# Minibinder mutants against an archaeal secondary thiamine-phosphate synthase enzyme

The target is a secondary thiamine-phosphate synthase enzyme from Archaea.

Target sequence: MNLNIETSRRIELIDITSEVKEEVRISGVREGVCIISTRHTTAGIIVNENENGLREDILNMLERLVPQGAGYRHDRIDNNADSHLKAILLGSSEALPIVKGELELGTWQSIFFAEMDGPRKKEEIKKCEKILKGCPEILPERIFQPY

Starting binder sequence: MKISKDTLKVVDTAARYLIAKGARITDVRFSNEKNGSSIDIEPEEGKSIQYATIEYEDEDGQPYDAYVSVPVDDDDGDPDIRIIIVPAEIRRRN

The two are predicted to dock like this:
């Protein structure tokens, strides 16, 4: 199951707990494991408390540890080295048991998508800045490969 | 056999949960072929299934098998968030 998210700030935490719970409910799985992950190198998945002060404390801590524009070599090409380094600190995935049809979340646990290089737009980003068709040799990357 | 990161994460998560409930893990096996599970998963196009069996004893020494069937993405788009729901079947051994 895939979710696409719009983000509006360069760094922000988006609570996705309800979406994950709904996917578990729709699946009908009573016992199992739920994996939540991102393949973006500038985003993370974390589990922590959804309290406004703590959310700001998390973002402020990341900025103090990895200040934007602190002379990173990657900034010579993308100007987002801090976003990559912040994402490394957070990690890209979480896994939670499913028991009796419900996620095993502690009372104070919420699941967040952590945007470190926003804002992010839906589907237009999925186009991946593909070269416009005017040459038959420039086609979408692999749609599917049989094997 | 190459074991996917998702498969390892599922097994680790399930095993940690079982241990927290007093279980003792006695074996873990992996396969690209269906294990003893009665759950049939038809993989979506472009995906395969990896199977794992977690053998354990509960806190009373009663033996069990937990069968997991893990969808493994061979090639899918780049969604912002992937949510993978992996069913498990738990069967008491005699």
């Amino acid at each position: 199951m895939n979710l696409n998210i719009e983000t509006s700030r360069r760094i922000e935490l988006i609570d996705i707990t309800s979406e994950v719970k709904e996917e578990v409910r729709i699946s009908g799985v009573r016992e199992g494991v739920c994996i939540i992950s991102t393949r973006h190198t500038t985003a993370g998945i974390i589990v922590n408390e959804n309290e406004n002060g703590l959310r700001e404390d998390i973002l402020n801590m990341l900025e103090r540890l990895v200040p934007q524009g602190a002379g990173y070599r990657h900034d010579r090409i993308d100007n987002n080295a801090d976003s990559h380094l912040k994402a490394i600190l957070l990690g890209s995935s979480e896994a939670l048991p499913i028991v009796k049809g419900e996620l095993e979340l502690g009372t104070w646990q919420s699941i967040f998508f952590a945007e470190m290089d926003g804002p992010r737009k839906k589907e237009e980003i999925k186009k991946c800045e593909k070269i416009l068709k005017g040459c038959p040799e420039i086609l979408p990357e692999r749609i599917f490969q049989p094997y | 056999m190459k074991i996917s990161k998702d498969t390892l994460k599922v097994v680790d998560t399930a095993a940690r949960y079982l241990i927290a409930k007093g279980a003792r893990i006695t074996d873990v096996r992996f396969s690209n072929e269906k294990n003893g599970s009665s759950i049939d998963i038809e993989p979506e196009e472009g995906k395969s299934i990896q199977y794992a069996t977690i053998e354990y004893e509960d806190e009373d020494g009663q033996p069990y098998d937990a069968y997991v069937s893990v969808p493994v993405d061979d090639d899918d788009g780049d969604p912002d968030i992937r949510i993978i729901i992996v069913p498990a079947e738990i069967r008491r051994r005699n």

All structures and binding effects described here are computed predictions, not measurements.

## 1. D78->E + I83->H

Binder loop residue D78 grazes target R39. I83, in strand 4, pairs its backbone with target M1 and packs against M1, L3, V20 and E23. Predicted binding is diminished relative to the starting design, which remains the current lead. The mutant has no reliable pose. A polar histidine may suit the largely hydrophobic site poorly, but the two mutations cannot be separated.

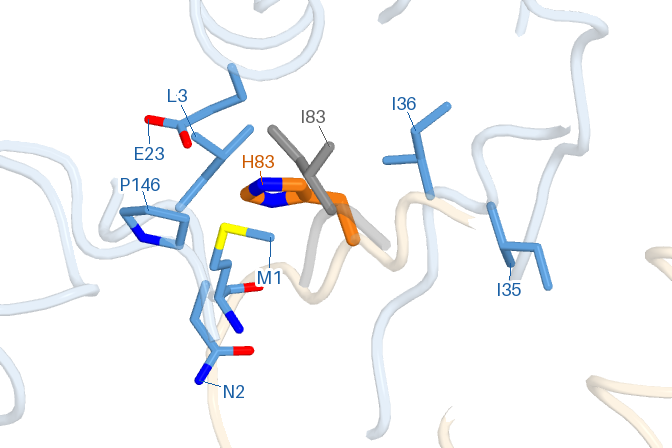
I83->H with target M1, L3, E23 and I36, the old side chain in gray, the new one in orange and target residues in blue. Each close-up shows one of several predicted models, with close polar atoms joined by dashes; only those that persist from model to model count as bonds in the text.

## 2. V86->E

Binder V86, in strand 4, forms a backbone hydrogen bond with target V33. Against the current lead, the predicted outcome is a large loss. No dependable bound arrangement emerges. Placing a carboxylate beside hydrophobic V33 probably carries a desolvation cost that disrupts the strand pairing.

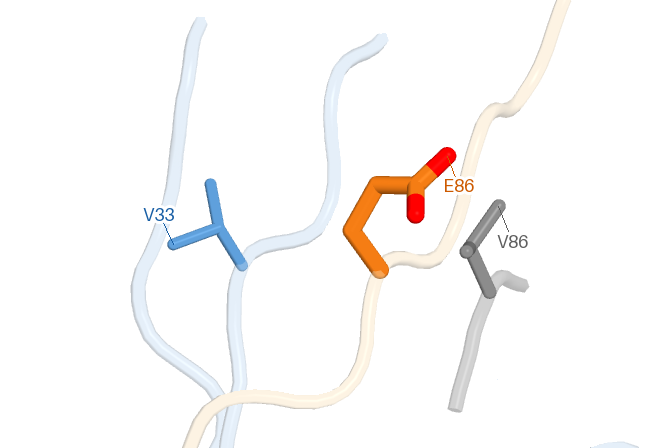
V86->E beside target V33.

## 3. D75->L

D75 lies in a binder loop and has no persistent target contact. Predicted affinity goes down. The L75 backbone hydrogen-bonds to target R39, and binder I85 picks up target I98. These additions do not explain the decline; leucine may simply suit this acidic loop less well than aspartate.

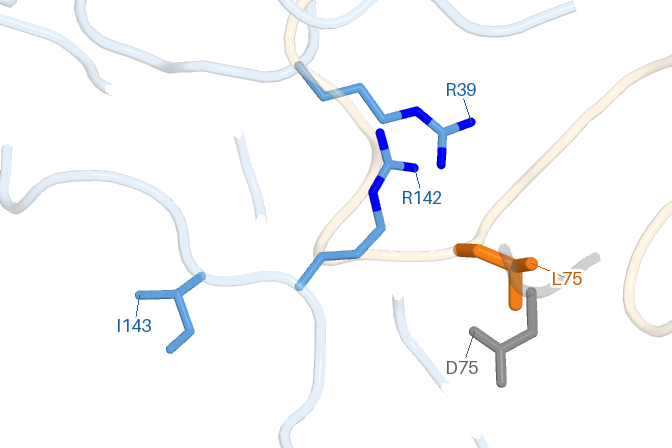
D75->L with target R39, R142 and I143.

## 4. D73->Y

Binder D73, in strand 3, only brushes target R39. With this mutation, binding is expected to be greatly improved, and the mutant becomes the current lead. Y73 also only brushes R39. Elsewhere, binder K9 gains packing against target S93, while binder Y17 loses target E104. Such modest changes leave the size of the gain unexplained, though tyrosine generally favors a strand more than aspartate does and may steady the binder.

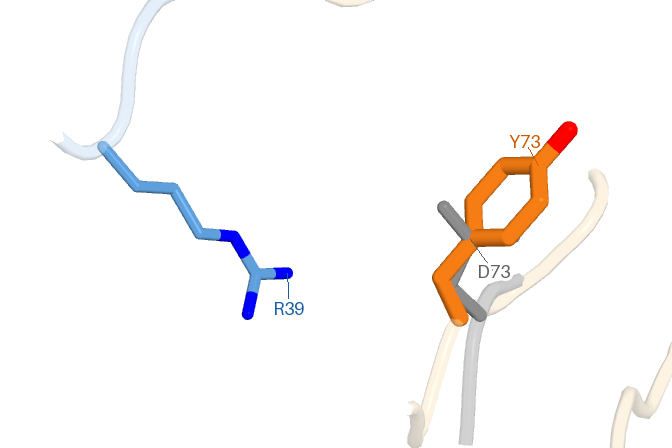
D73->Y near target R39.

## 5. T13->V

T13, in binder helix 1, rests against target V33, A95, L96 and P97. The mutant's modelled grip loosens. V13 touches the same residues, but binder K9 loses its packing on target S93. Valine is close to threonine in size, so the hydroxyl may matter even on this hydrophobic patch.

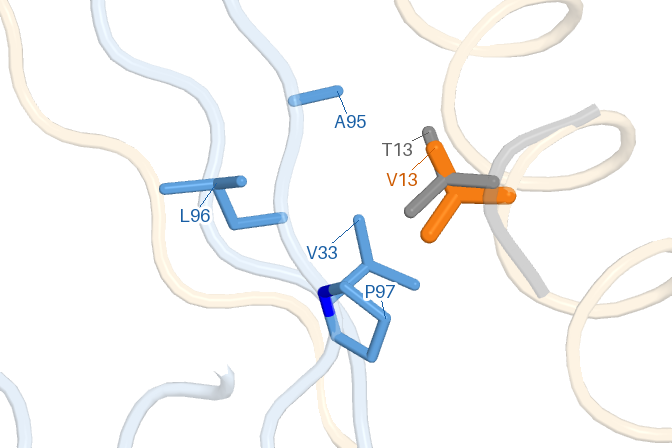
T13->V with target V33, A95, L96 and P97.

## 6. D80->W + I83->F

In strand 4, binder D80 hydrogen-bonds to target N4, I5, T38 and H40 and packs against N4, H40 and F113. Binder I83 pairs with target M1 and touches V20 and E23. Computed binding is diminished.

W80 reaches target R120 but keeps only the hydrogen bond to T38. F83 adds target I36 and loses the M1 pairing. The bulky rings probably disturb the strand's fit, and a new salt bridge from binder D75 to target R39 does not compensate.

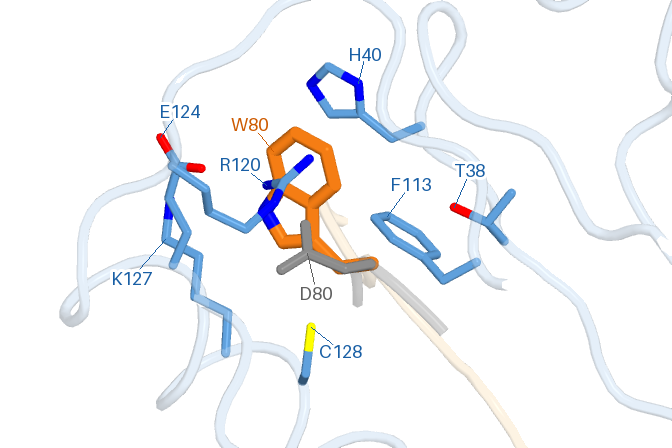
D80->W with target T38, H40, F113 and R120.

## 7. I84->F

Binder I84, in strand 4, pairs backbone to backbone with target I35. Compared with the current lead, the prediction is a loss. F84 keeps that bond and packs against I35, while binder D6 loses its own contact there. The larger ring may compete with helix 1 for the same surface.

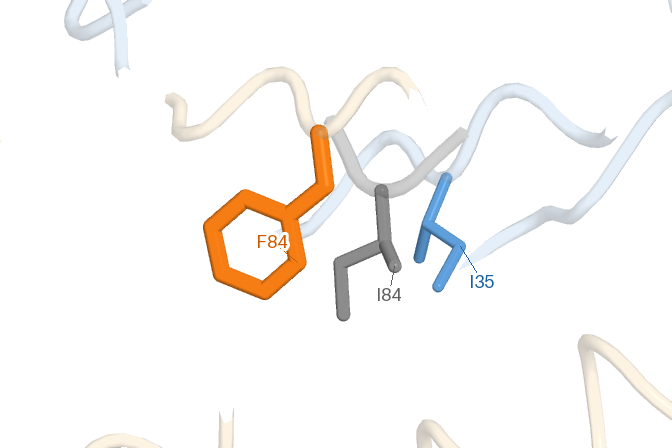
I84->F beside target I35.

## 8. D6->L + V86->N

Binder D6, in helix 1, leans on target I35, and binder V86 pairs with target V33. Predicted affinity falls. Both contacts survive, and N86 adds a hydrogen bond to the V33 backbone. However, the pose shifts and binder K9 lets go of target S93, even as binder Y17 and I85 gain packing. Losing that anchor may outweigh the additions, and either mutation could be responsible.

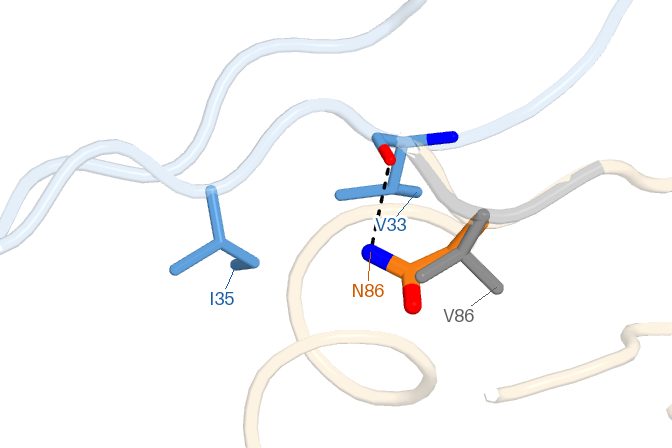
V86->N with target V33 and I35.

## 9. I81->V

Binder I81, in strand 4, pairs with target L3 and nestles among L3, I5, I16 and F113. Binding is expected to be essentially untouched, and the mutation is not carried forward. V81 loses only I5. The pose shifts, and binder D75 and D80 form salt bridges with target R39 and K122, respectively. The pocket seems to tolerate a smaller branched hydrophobe, perhaps helped by those bridges.

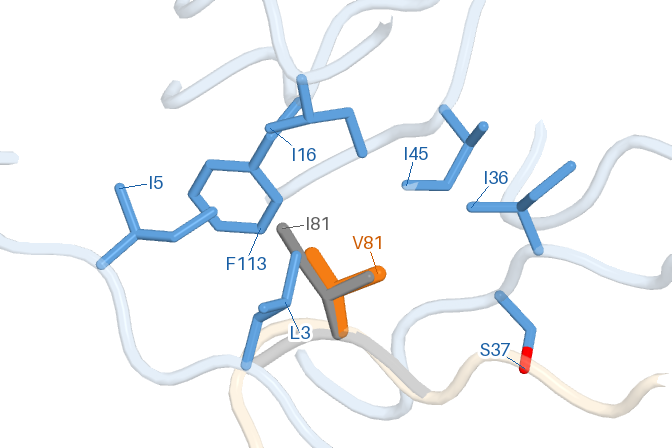
I81->V with target L3, I5, I16 and F113.

## 10. R82->L

Binder R82, in strand 4, pairs with target S37 and sits near the like charge of target R39. The predicted grip on the target loosens. L82 keeps the backbone bond and removes the apparent repulsion, so the contacts do not account for the result. Arginine may help balance the binder's nearby acidic loop.

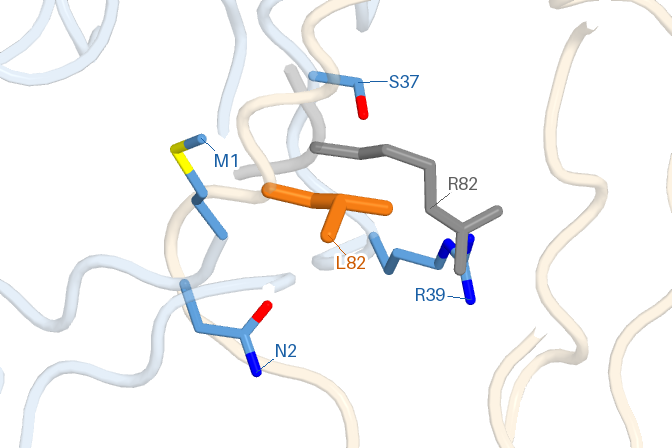
R82->L with target M1, N2, S37 and R39.

## 11. T13->V + Y73->D

Binder T13 sits on target V33, A95, L96 and P97, while binder Y73 skims target R39. Predicted binding is greatly diminished. V13 retains its neighbors, the pose shifts, and D73 forms a salt bridge with R39. Since T13->V alone costs less, the comparison supports tyrosine at position 73 despite the attractive charge pair that aspartate offers.

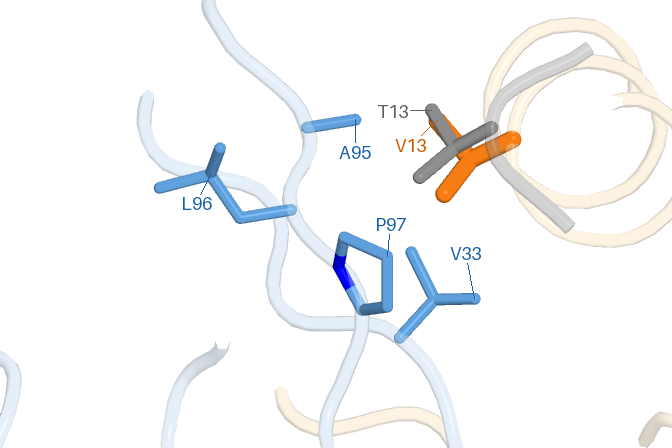
T13->V among target V33, A95, L96 and P97.

## 12. Y17->I + A88->K

Binder Y17, in helix 1, covers target P97 and V99. Binder A88, in strand 4, pairs with target E31. The computed outcome relative to the current lead is a large loss. I17 reaches only P97, and binder T13 loses target L96. K88 keeps the backbone bond but forms no salt bridge with E31. Reduced helix packing is a plausible cause, although neither mutation is tested alone.

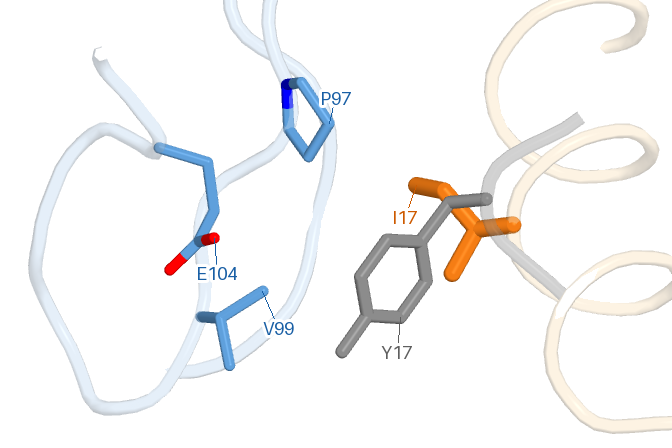
Y17->I with target P97, V99 and E104.

## 13. D80->H + P87->F

Binder D80 holds its hydrogen-bond network with target N4, I5, T38 and H40. Binder P87, in strand 4, touches target V29. Predicted affinity drops. In a shifted pose, H80 exchanges that network for backbone pairing with target R39, while F87 still touches V29. The lost network is a likely cost, though replacing the proline may also contribute.

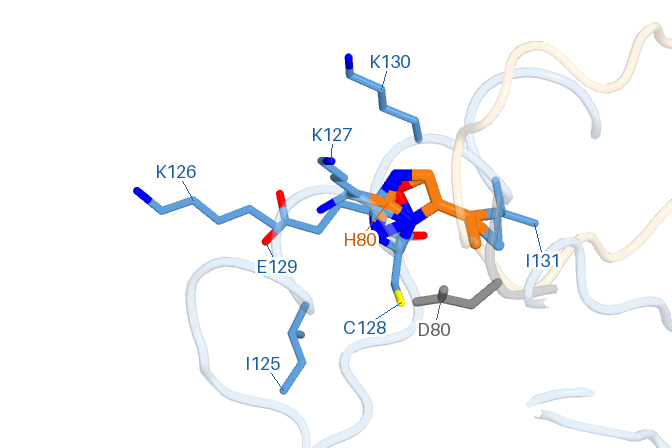
D80->H with target residues I125 through I131.

## 14. K47->Q + V68->L

Neither binder K47, in strand 2, nor V68, in strand 3, has lasting contact with the target. With both mutations, binding is expected to be improved, and this mutant becomes the current lead, retaining Y73. The new residues also lack steady contacts, but the pose shifts: binder R82 hydrogen-bonds to target N2, and binder I85 adds target C34 and I98. The effect is probably indirect, through the binder's fold, and cannot be assigned to either mutation.

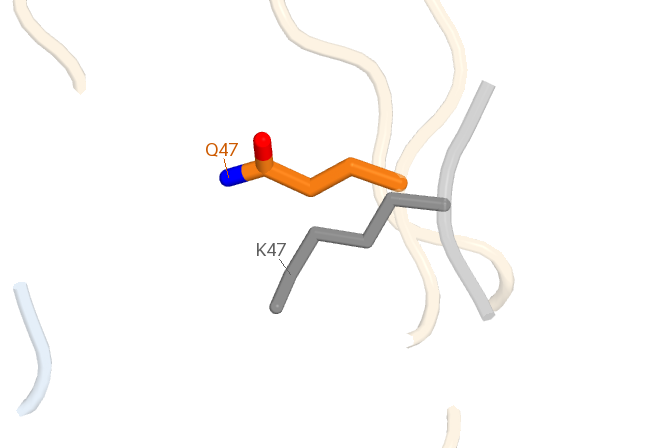
K47->Q, with no target residue close enough to draw.

## 15. V86->A

In the current lead, binder V86 both pairs with and packs against target V33. The modelled grip tightens, and this mutant takes over as the current lead.

A86 keeps the backbone bond and gives up the packing. Binder Y73 now hydrogen-bonds to the target M1 backbone and rests on N2. Binder K9 trades target A95 for I35, and binder I85 releases target C34 and I98. A small nonpolar side chain may let the binder settle more favorably, without the desolvation cost of glutamate or asparagine.

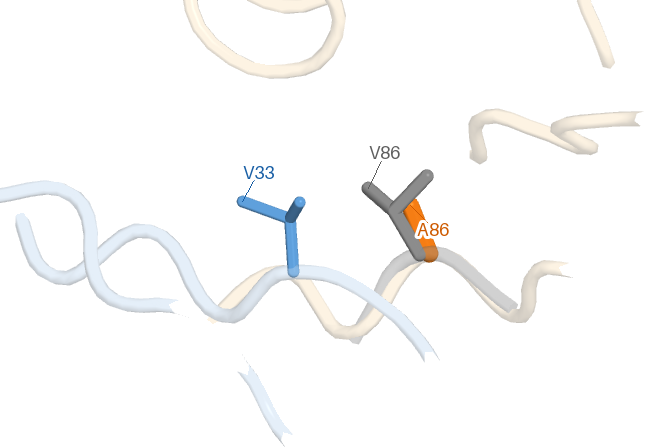
V86->A beside target V33.

## 16. I85->V

Binder I85, in strand 4, lies against target E23, V24, S27 and V29. Predicted binding is roughly preserved, and the current lead keeps I85. The shorter V85 touches only S27 and V29, suggesting that the extra reach to E23 and V24 on the target helix contributes little.

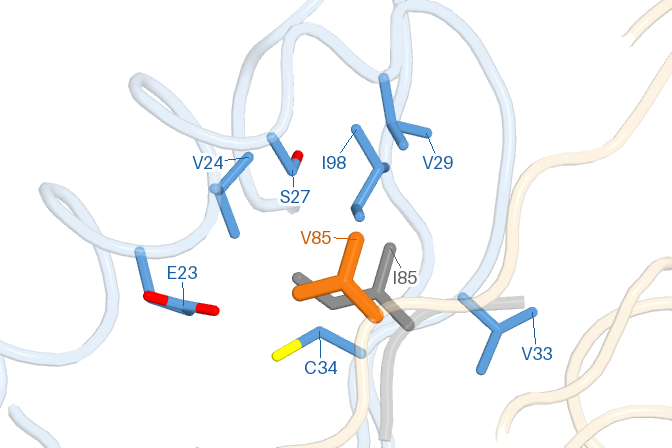
I85->V with target E23, V24, S27 and V29.

## 17. Y17->R + I81->K

Binder Y17 contacts target P97 and V99. Binder I81 pairs with target L3 and fills the pocket lined by L3, I5, I16, F113 and F144. Against the current lead, the prediction is a large loss. The binder adopts a different pose, with R17 on target V33 and A95, and K81 out of the pocket against target H40. The cost of burying lysine could drive this rearrangement, but the missing aromatic ring may matter too.

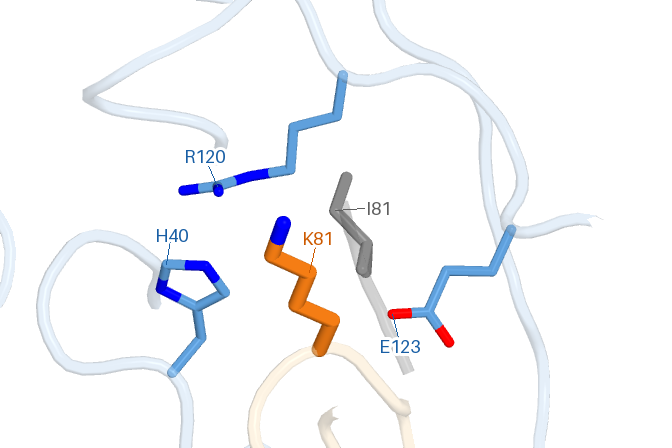
I81->K with target H40, R120 and E123, the old binder laid onto the new pose.

## 18. P79->N + I84->Y

Binder loop residue P79 touches target N2, and binder I84 pairs with target I35. Predicted affinity goes down. Both contacts persist, and Y84 also packs against I35. Binder D6 and K9 lose I35, and K9 loses its hydrogen bond to target S93, although K9 and binder I85 gain packing elsewhere. As with I84->F, the ring appears to crowd helix 1; the effect of N79 is not isolated.

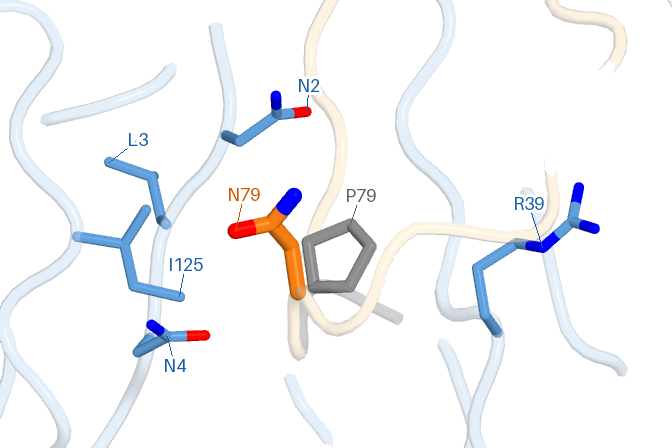
P79->N with target N2, L3, N4 and R39.

## The resulting design and what the target favors

The best design is mutant 15, carrying K47->Q + V68->L + D73->Y + V86->A. Its predicted binding is far better than that of the starting design, and its interface is modelled with confidence.

Final binder sequence: MKISKDTLKVVDTAARYLIAKGARITDVRFSNEKNGSSIDIEPEEGQSIQYATIEYEDEDGQPYDAYLSVPVYDDDGDPDIRIIIAPAEIRRRN

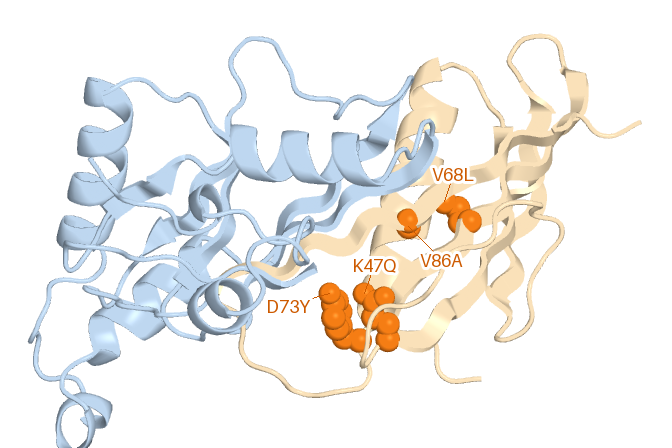
The whole final complex, with the target in pale blue, the binder in pale orange and side chains that differ from the start as orange spheres.

The predictions favor a binder whose strand 4, positions 80 to 88, pairs its backbone with target M1, L3, E31, V33, I35 and S37. Along that strand, they favor aspartate at 80 for its hydrogen bonds, isoleucine or valine at 81 and 85, arginine at 82, isoleucine at 83 and 84, and a small alanine at 86.

Binder helix 1 supplies the other main contact surface, with D6, K9 and V10 around target I35, threonine at 13 on the hydrophobic patch, and tyrosine at 17 over target P97 and V99. Elsewhere in the binder, the predictions prefer tyrosine at 73, aspartate at 75, and Q47 with L68 as a pair.

They disfavor glutamate at 86, aromatic rings at 84, and the more hydrophobic replacements tried at 13, 75 and 82. Lysine at 81, rings at 80 or 83 and loss of Y17 also look unfavorable, though that evidence comes only from double mutants. Extra contacts alone are a poor guide, since several mutants gain them and still lose predicted affinity.